# Fitting a nanobody to a bacterial ATPase, change by change

## The starting design and how it sits

The target is an ATPase from Gammaproteobacteria, and the chain shown may be only one domain of it. The binder is a nanobody, a single antibody domain that makes contact mostly through three loops, CDR1 to CDR3. The structures and effects discussed here are computed by modelling and scoring the interface; none is measured in an experiment.

Target sequence: MNNVMLDIETVGSGSNAAIVSIGAVFFDPLNGKLGDTFYAVINLKSAAYYGEIDAGTVMWWMKQSEEARAVFNDDKAVSLKDALTEFTTFMAKVPEFKNRYVWGNGCTFDNVIVGNAFKKARISQPWPYSGDRDVRTIVDLGRNILGTDPKYTMKREGVAHNALDDAIHQAKYVSEIYSQLKQPFVEVKA

Starting nanobody sequence: QVQLQESGGGLVQAGGSLRLSCAASGSIDSGNIMGWYRQAPGKEREFVATISKRGVTWYADSVKGRFTISRDNAKNTVYLQMNSLKPEDTAVYYCAVILLDPDDEGHPPVYWGQGTQVTVSS

The two are predicted to dock like this:
Amino acid sequence: MNNVMLDIETVGSGSNAAIVSIGAVFFDPLNGKLGDTFYAVINLKSAAYYGEIDAGTVMWWMKQSEEARAVFNDDKAVSLKDALTEFTTFMAKVPEFKNRYVWGNGCTFDNVIVGNAFKKARISQPWPYSGDRDVRTIVDLGRNILGTDPKYTMKREGVAHNALDDAIHQAKYVSEIYSQLKQPFVEVKA
Amino acid sequence: QVQLQESGGGLVQAGGSLRLSCAASGSIDSGNIMGWYRQAPGKEREFVATISKRGVTWYADSVKGRFTISRDNAKNTVYLQMNSLKPEDTAVYYCAVILLDPDDEGHPPVYWGQGTQVTVSS
């Protein structure tokens, strides 16, 4: 099992956005199995030291529920460096660097922002650039080739705007699209 | 550069125990991750356990509850306590150190030990 679904929550909107949580789950899109999970909350002082805060995003957070905003008062929050170190440990469950795949929704958001965080922290990114995978491309294939959209039809579990729960949901609907793409073409006779 | 010296492998009967150790020396950063991997004949190298400098651990499902990884940060040494050993645990066990500072090409520097044989007889 060498595919990881990554999801982040930020207090910024650009490619150098400050990260406040990282959620990830190992999964096998070919059989739909989920594996180990990762969840880290990053204290805002550390996030702001390594990344950019956007006022619009801060204002958006101020309008969210108390449950969603609880991430900012989490007693288990760690520094960005500690979160990235532990994410590296999580990714090392795949022994060969070249065989690590990280999925983002889209990867130009999640993967780029986390990659820039690794660069700013001066910690090596634990997956190759050739390992980037994009949820949006698979959803498009589901819609346009299969006529299916499990992103919206599949029951969502957990808390909205929780990075781990979002990553799990994404892994499930990507795997569902993979499963349908694997099915033999069935010709319908008139 | 990092040099790794493994020890503690050997032959043991099923249900027995072994303790592996691996001492790291050289240019080791303050944030390094240490781990154990194994390779059985004709199989790919597989993850066994890792430990961060903060003591956060991960285990392969096949070894959870039987193996314990630990480290001595002052000695840059990682240990693997292997209990309730099974014939399926037979492999060459490799120590690894993963440095957090990127190399000149931006890649994560990983250093491997030479390996120590563990053989579990039925």

Residue numbers run sequentially along each chain, not by an antibody numbering scheme.

In the model, the nanobody sits across a target helix and the loops beside it. Binder Ile33 in CDR1 rests against target Thr88 and Thr89. In CDR2, binder Arg54 forms a salt bridge with target Asp82, while binder Trp58 covers Asp36, Thr89, Phe90 and Lys93. In CDR3, binder Leu100 nestles against target Thr85 and Ile123 and hydrogen-bonds with Ser124, and binder Pro108 touches Phe97 and Ser124. The framework helps too: binder Lys64 pairs with target Asp36, and the Tyr37 side chain hydrogen-bonds to the backbone of Ala92.

This starting design is the first incumbent. Each new design is compared with the incumbent of its moment and replaces it only if it is predicted to do better.

## S52N and H107Q

Problem: Two polar residues become slightly different polar residues: Ser52 in CDR2 turns into Asn, and His107 in CDR3 into Gln. Does the interface tolerate the pair?

Solution: The design scores below the incumbent, which stays. Before the changes, binder Ser52 hydrogen-bonds to target Glu86, and His107 only grazes Ser124. Afterwards the model places neither new residue reliably. The larger Asn may fit less well near Glu86, but the changes come together, so neither can be blamed alone.

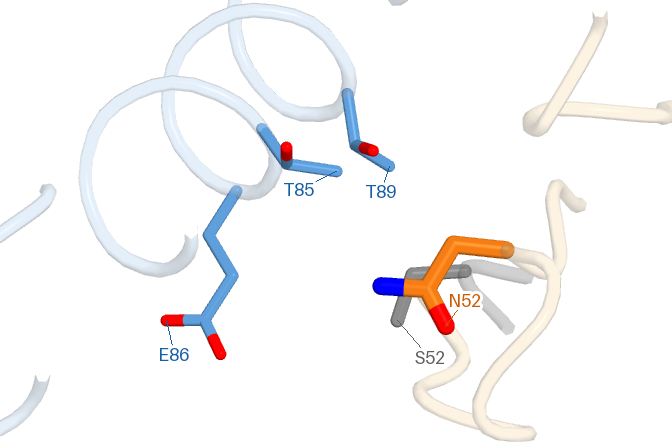
Close-up of S52N with target residues Thr85, Glu86 and Thr89; the old side chain is gray, the new one orange and the target blue. Here and below, any dashes link polar atoms that lie close in one sampled model; some don't hold up in repeat predictions, and the text doesn't count them.

## H107D

Problem: Now position 107 changes by itself, and the new Asp carries a negative charge. What does that charge do at this edge of CDR3?

Solution: The design is predicted to impair binding severely, and the incumbent stays. Binder His107 has only a slight contact with target Ser124 to begin with, and the model finds no dependable position for Asp107. So little contact is at stake that the contacts do not explain so large a drop.

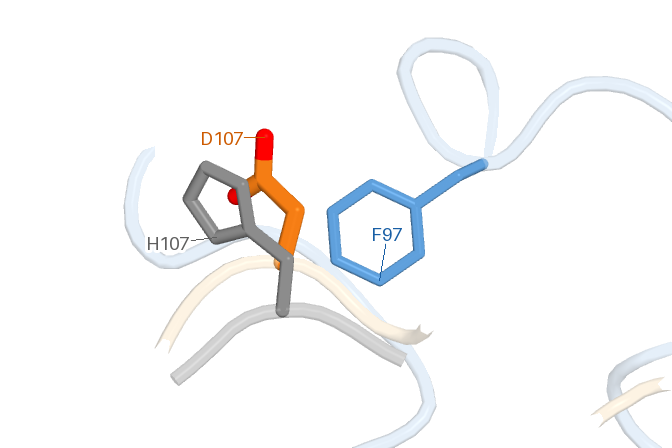
Close-up of H107D with target residue Phe97.

## P108Q

Problem: One step along CDR3, Pro108 is rigid and has no polar group in its side chain. What happens when it becomes Gln, which is longer and polar?

Solution: The design outperforms the incumbent in silico and takes its place, so Gln108 is carried forward. The old Pro lies against target Phe97 and Ser124. The new Gln keeps both contacts and adds a hydrogen bond to target Arg100, while binder Pro102 now also reaches Ile123. A likely reason is that Gln offers a polar partner to Arg100, which the Pro side chain cannot do.

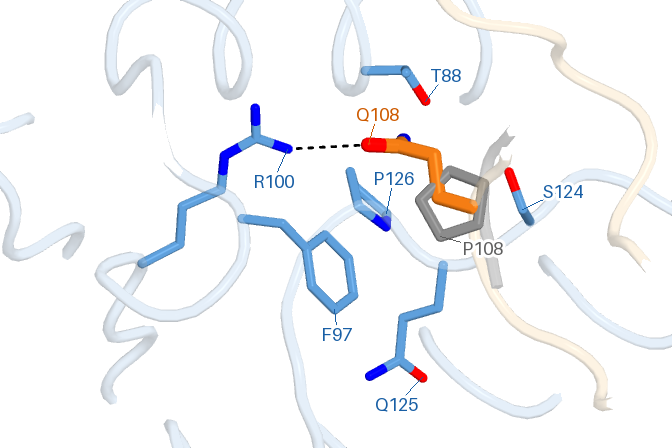
Close-up of P108Q with target residues Thr88, Phe97, Arg100, Ser124, Gln125 and Pro126.

## R54Y and W58R

Problem: In CDR2, a positive charge gives way to an aromatic ring at position 54, and an aromatic ring gives way to a positive charge at position 58. Can the two side chains trade characters like this?

Solution: The design underperforms in silico, and the incumbent keeps its place. Binder Arg54 had paired with target Asp82, but Tyr54 holds no steady contact. Arg58 still lies on target Thr89 and Phe90 but loses the contacts Trp58 made with Asp36 and Lys93. The missing charge pair with Asp82 probably contributes, although this design cannot separate the two changes.

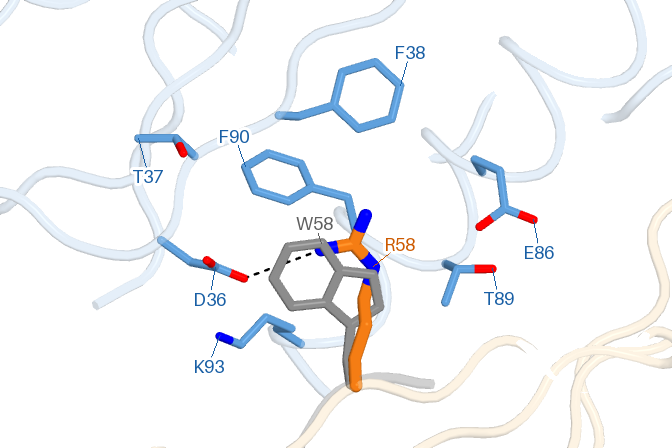
Close-up of W58R with target residues Asp36, Thr37, Phe38, Glu86, Thr89, Phe90 and Lys93.

## H107D beside Gln108

Problem: The incumbent now has Gln108 next door. Does Asp at position 107 fare any differently in this new setting?

Solution: It scores below the incumbent, which remains, though the predicted loss is smaller than when Pro108 was the neighbor. Before and after, residue 107 of the binder only brushes target Ser124. The contacts therefore give no clear reason for the result.

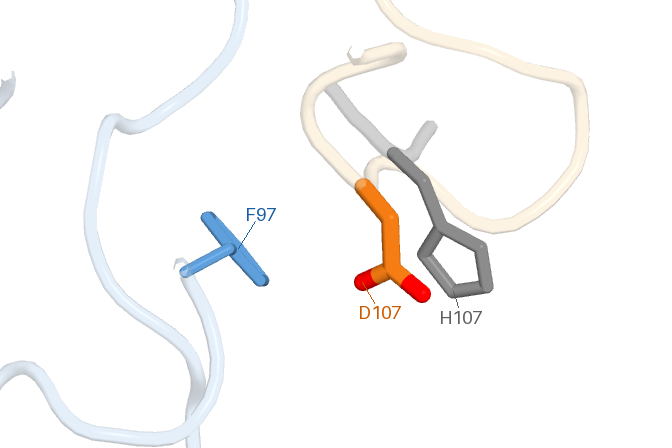
Close-up of H107D with target residue Phe97.

## I33L and V56L

Problem: Two greasy residues become Leu: Ile33 in CDR1 and Val56 in CDR2. Is one greasy side chain as good as another here?

Solution: The design is predicted to impair binding badly, and the incumbent stays. Binder Ile33 had sat against target Thr88 and Thr89, and Val56 against Glu86; neither Leu is placed with confidence. Shape may matter as much as greasiness, but which change does the damage is still unknown.

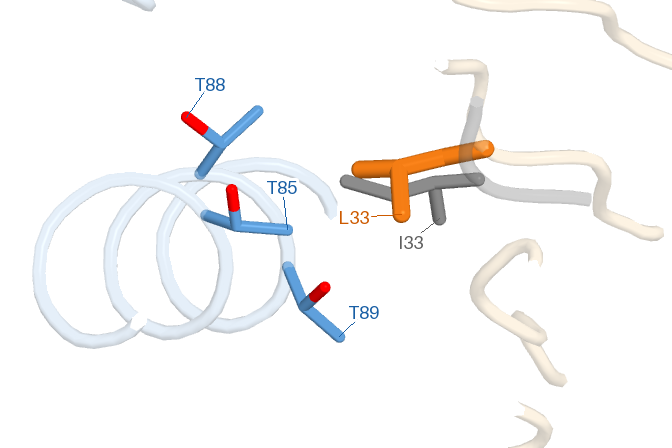
Close-up of I33L with target residues Thr85, Thr88 and Thr89.

## R54I

Problem: Arg54 changes again, this time alone, to the uncharged and greasy Ile. How much rests on the charge?

Solution: The design underperforms the incumbent in silico, so Arg54 stays. Binder Arg54 forms a salt bridge with target Asp82, whereas Ile54 finds no lasting contact with the target. The simplest inference is that an uncharged side chain cannot replace that pairing, which also fits the earlier design carrying Tyr54.

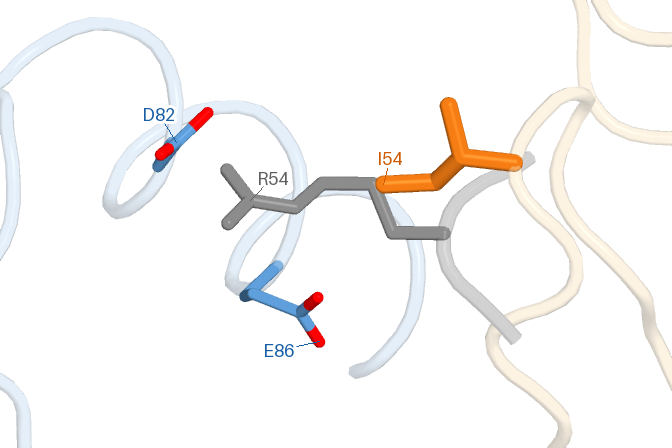
Close-up of R54I with target residues Asp82 and Glu86.

## I98W

Problem: Ile98 lies near the start of CDR3, with only a faint contact to target Ala92. Would a much larger aromatic side chain make better use of the spot?

Solution: The design scores below the incumbent, which holds. Trp98 does settle against target Ala92, and the CDR2 residues Arg54, Trp58 and Tyr59 pick up polar contacts. Elsewhere in CDR3, however, Leu100 loses its backbone hydrogen bond to target Ser124, and Gln108 loses both Phe97 and Arg100. Perhaps the bulky ring shifts the loop, costing more than it gains.

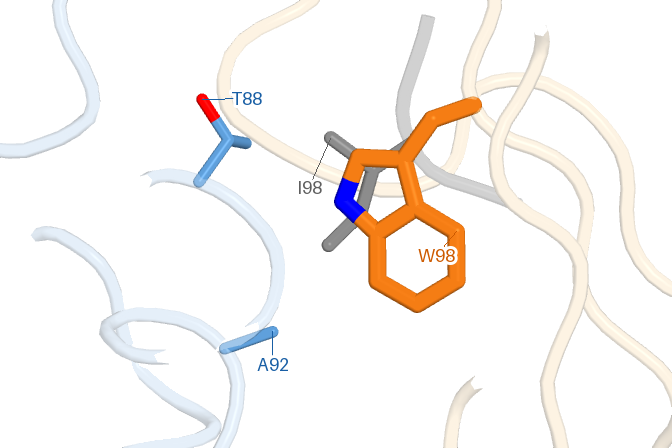
Close-up of I98W with target residues Thr88 and Ala92.

## I98L

Problem: If size is the concern at position 98, what about Leu, which has the same number of atoms as Ile but branches differently?

Solution: This design also is predicted to bind less well than the incumbent, so Ile98 stays. Leu98 makes only glancing contact with target Ala92 and Arg100. Meanwhile binder Pro102 loses its contact with target Ile123, and Gln108 loses Ser124. The altered shape may unsettle the rest of CDR3, since little changes at the residue itself.

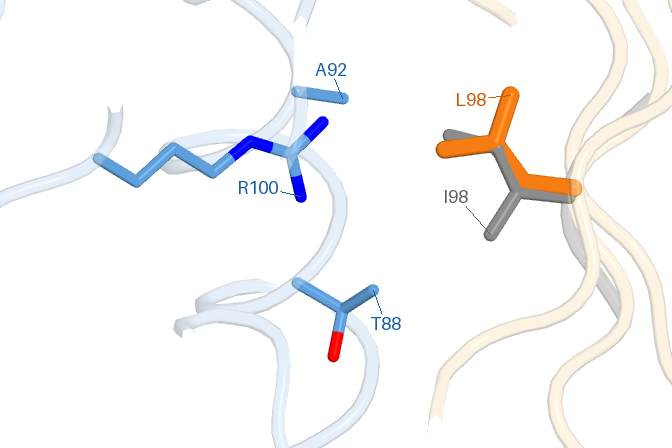
Close-up of I98L with target residues Thr88, Ala92 and Arg100.

## I33L

Problem: I33L was last seen alongside V56L. What does it do on its own?

Solution: It scores far below the incumbent, which is kept. Binder Ile33 touches target Thr88 and Thr89, while the model gives Leu33 no reliable position. I33L alone is thus enough for a large predicted loss, and V56L remains unjudged. Ile and Leu are equally greasy, so the likelier culprit is the shape of the side chain.

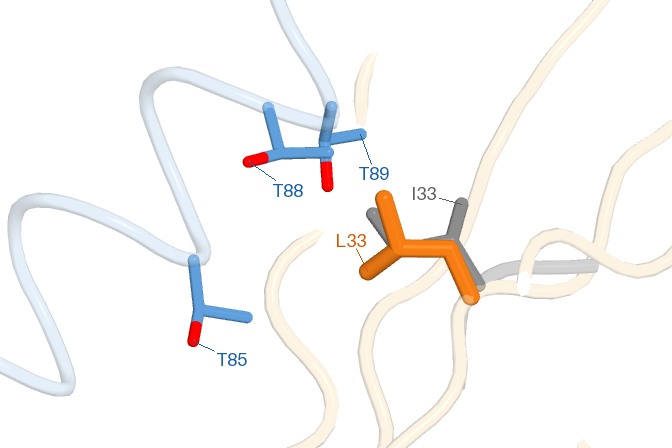
Close-up of I33L with target residues Thr85, Thr88 and Thr89.

## L100M

Problem: Leu100 is the greasy center of the CDR3 contact. Can Met, also greasy but unbranched, stand in for it?

Solution: The design underperforms in silico, and Leu100 stays in the incumbent. Yet the listed contacts are the same for both: each residue lies against target Thr85, Thr88 and Ile123, and each keeps its backbone hydrogen bonds with Ser124. The contacts do not explain the loss.

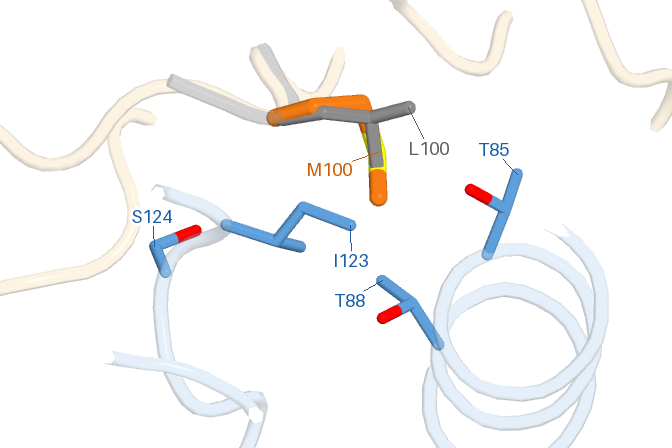
Close-up of L100M with target residues Thr85, Thr88, Ile123 and Ser124.

## L100S

Problem: What if position 100 becomes Ser, which is both small and polar?

Solution: The design is predicted to impair binding strongly, and the incumbent is unchanged. Leu100 fills space against target Thr85, Thr88 and Ile123, whereas Ser100 has no confident placement. The probable reason is that Ser is too small and too polar to replace that greasy contact.

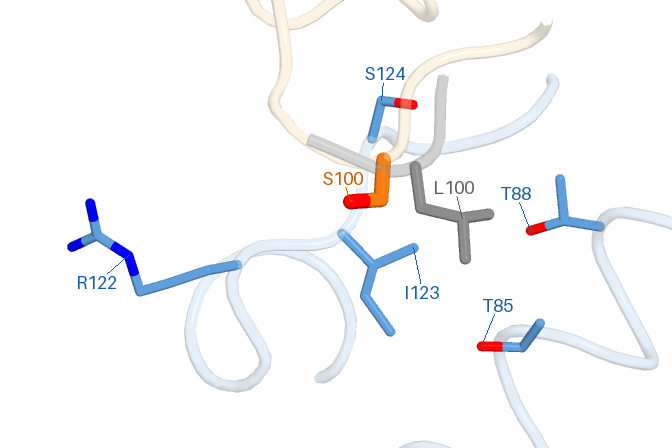
Close-up of L100S with target residues Thr85, Thr88, Arg122, Ile123 and Ser124.

## W58F

Problem: Back in CDR2, Trp58 becomes Phe. The side chain stays aromatic but shrinks. Is the extra size of Trp worth having?

Solution: The design far outperforms the incumbent in silico and replaces it, so Phe58 is carried forward. Phe58 gives up contact with target Asp36 but still covers Thr89, Phe90 and Lys93. Around it, the binder's Thr50 side chain hydrogen-bonds to the backbone of target Thr89, Arg54 adds a salt bridge with Glu86, and the Tyr59 backbone hydrogen-bonds to Lys93. A smaller ring may leave these neighbors room to come closer.

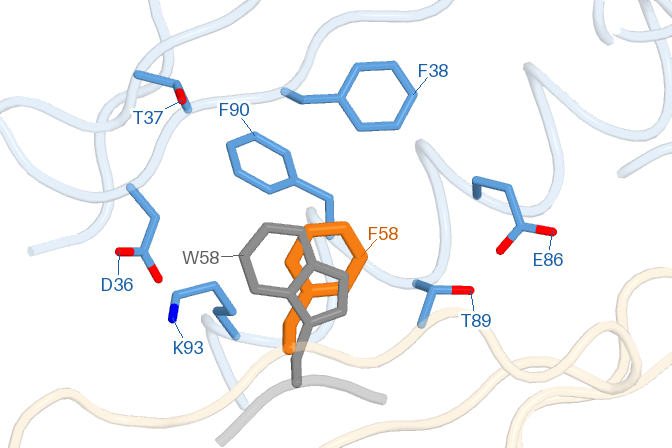
Close-up of W58F with target residues Asp36, Thr37, Phe38, Glu86, Thr89, Phe90 and Lys93.

## F58L and L100D

Problem: The new Phe58 becomes Leu, greasy but not aromatic, while Leu100 becomes the charged Asp. Can the interface absorb both?

Solution: The design scores far below the incumbent, which stays. Phe58 had covered target Thr89, Phe90 and Lys93, and Leu100 had filled the space by Thr85, Thr88 and Ile123; neither replacement is placed with confidence. A charge in a greasy contact is a plausible cause, but the share due to each change is unresolved.

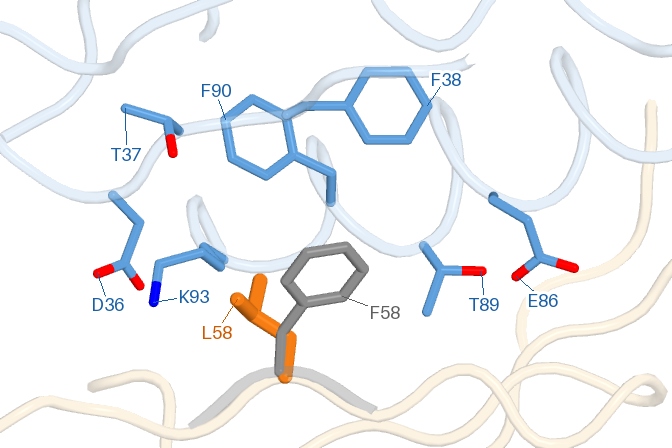
Close-up of F58L, with the variant laid onto the earlier design's pose, and target residues Asp36, Thr37, Phe38, Glu86, Thr89, Phe90 and Lys93.

## I33V and L99S

Problem: Ile33 loses one carbon to become Val, and in CDR3 Leu99 becomes the small, polar Ser. What does the pair do?

Solution: Together they are predicted to improve binding, and the design becomes the incumbent. Val33 keeps target Thr89 but no longer touches Thr88. Leu99 had only skimmed target Ser124; the backbone of Ser99 now hydrogen-bonds to it, and binder Ser52 gains contact with Thr89. Smaller side chains may allow a closer fit, though the benefit cannot be assigned to either change.

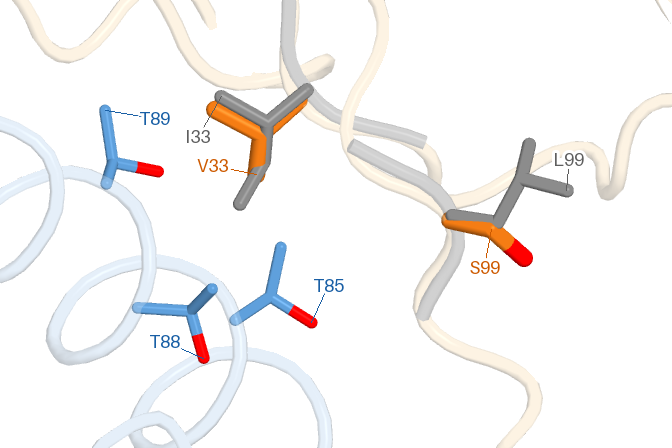
Close-up of I33V and L99S with target residues Thr85, Thr88 and Thr89.

## Q108M

Problem: Position 108 is Gln in the incumbent. Would Met, of similar length but without the polar end, do as well?

Solution: The design scores below the incumbent, and Gln108 stays. Met108 touches more of the greasy surroundings, lying on target Phe97, Ser124 and Pro126. But the hydrogen bond to target Arg100 goes, as does the one from the Ser99 backbone to Ser124. The likely lesson is that added greasy contact does not make up for lost polar bonds here.

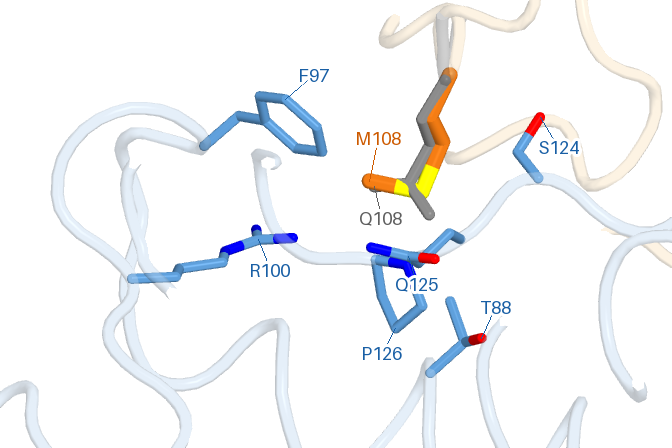
Close-up of Q108M with target residues Thr88, Phe97, Arg100, Ser124, Gln125 and Pro126.

## The final design

The best design overall is the last incumbent, which carries I33V, W58F, L99S and P108Q. It is predicted to bind far better than the starting design, and its modelled interface is confident.

Final nanobody sequence: QVQLQESGGGLVQAGGSLRLSCAASGSIDSGNVMGWYRQAPGKEREFVATISKRGVTFYADSVKGRFTISRDNAKNTVYLQMNSLKPEDTAVYYCAVISLDPDDEGHQPVYWGQGTQVTVSS

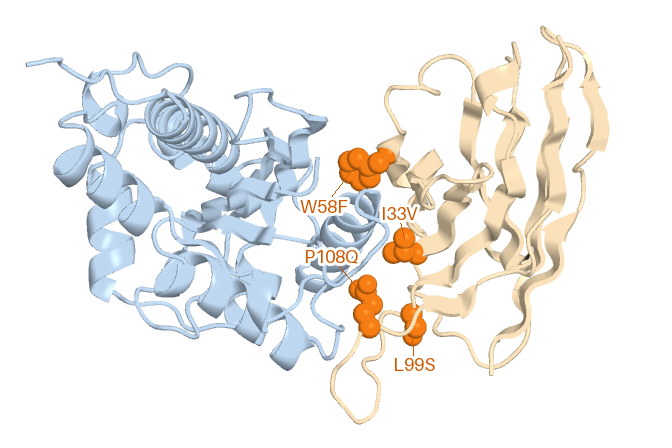
The whole final complex, with the target in pale blue, the binder in pale orange, and the side chains that differ from the start as orange spheres.

## What this target wants from a binder

The predictions favor a greasy Leu at binder position 100, against target Thr85, Thr88 and Ile123. Ser is strongly disfavored, Met is worse for reasons the contacts do not show, and Asp fails in a design that also changes position 58.

At position 58, over target Thr89, Phe90 and Lys93, they favor an aromatic residue, with Phe well ahead of Trp. Arg and Leu do poorly there, but each was tried alongside another change.

At position 54, they favor a positive charge facing target Asp82 and Glu86. Ile is worse on its own, and Tyr is worse in company.

At position 108, they favor a side chain that can hydrogen-bond to target Arg100: Gln does better than either Pro or Met.

Next to target Thr89, position 33 appears to want a compact side chain that is branched close to the backbone. Leu is strongly disfavored, while Val does well in a design that also carries L99S, so the credit for Val33 and Ser99 stays shared.

Some positions matter despite slight contact. The predictions favor keeping Ile98 over Trp or Leu, and avoiding Asp at 107. The framework pairing of binder Lys64 with target Asp36 persists throughout but is never tested, so its importance remains open.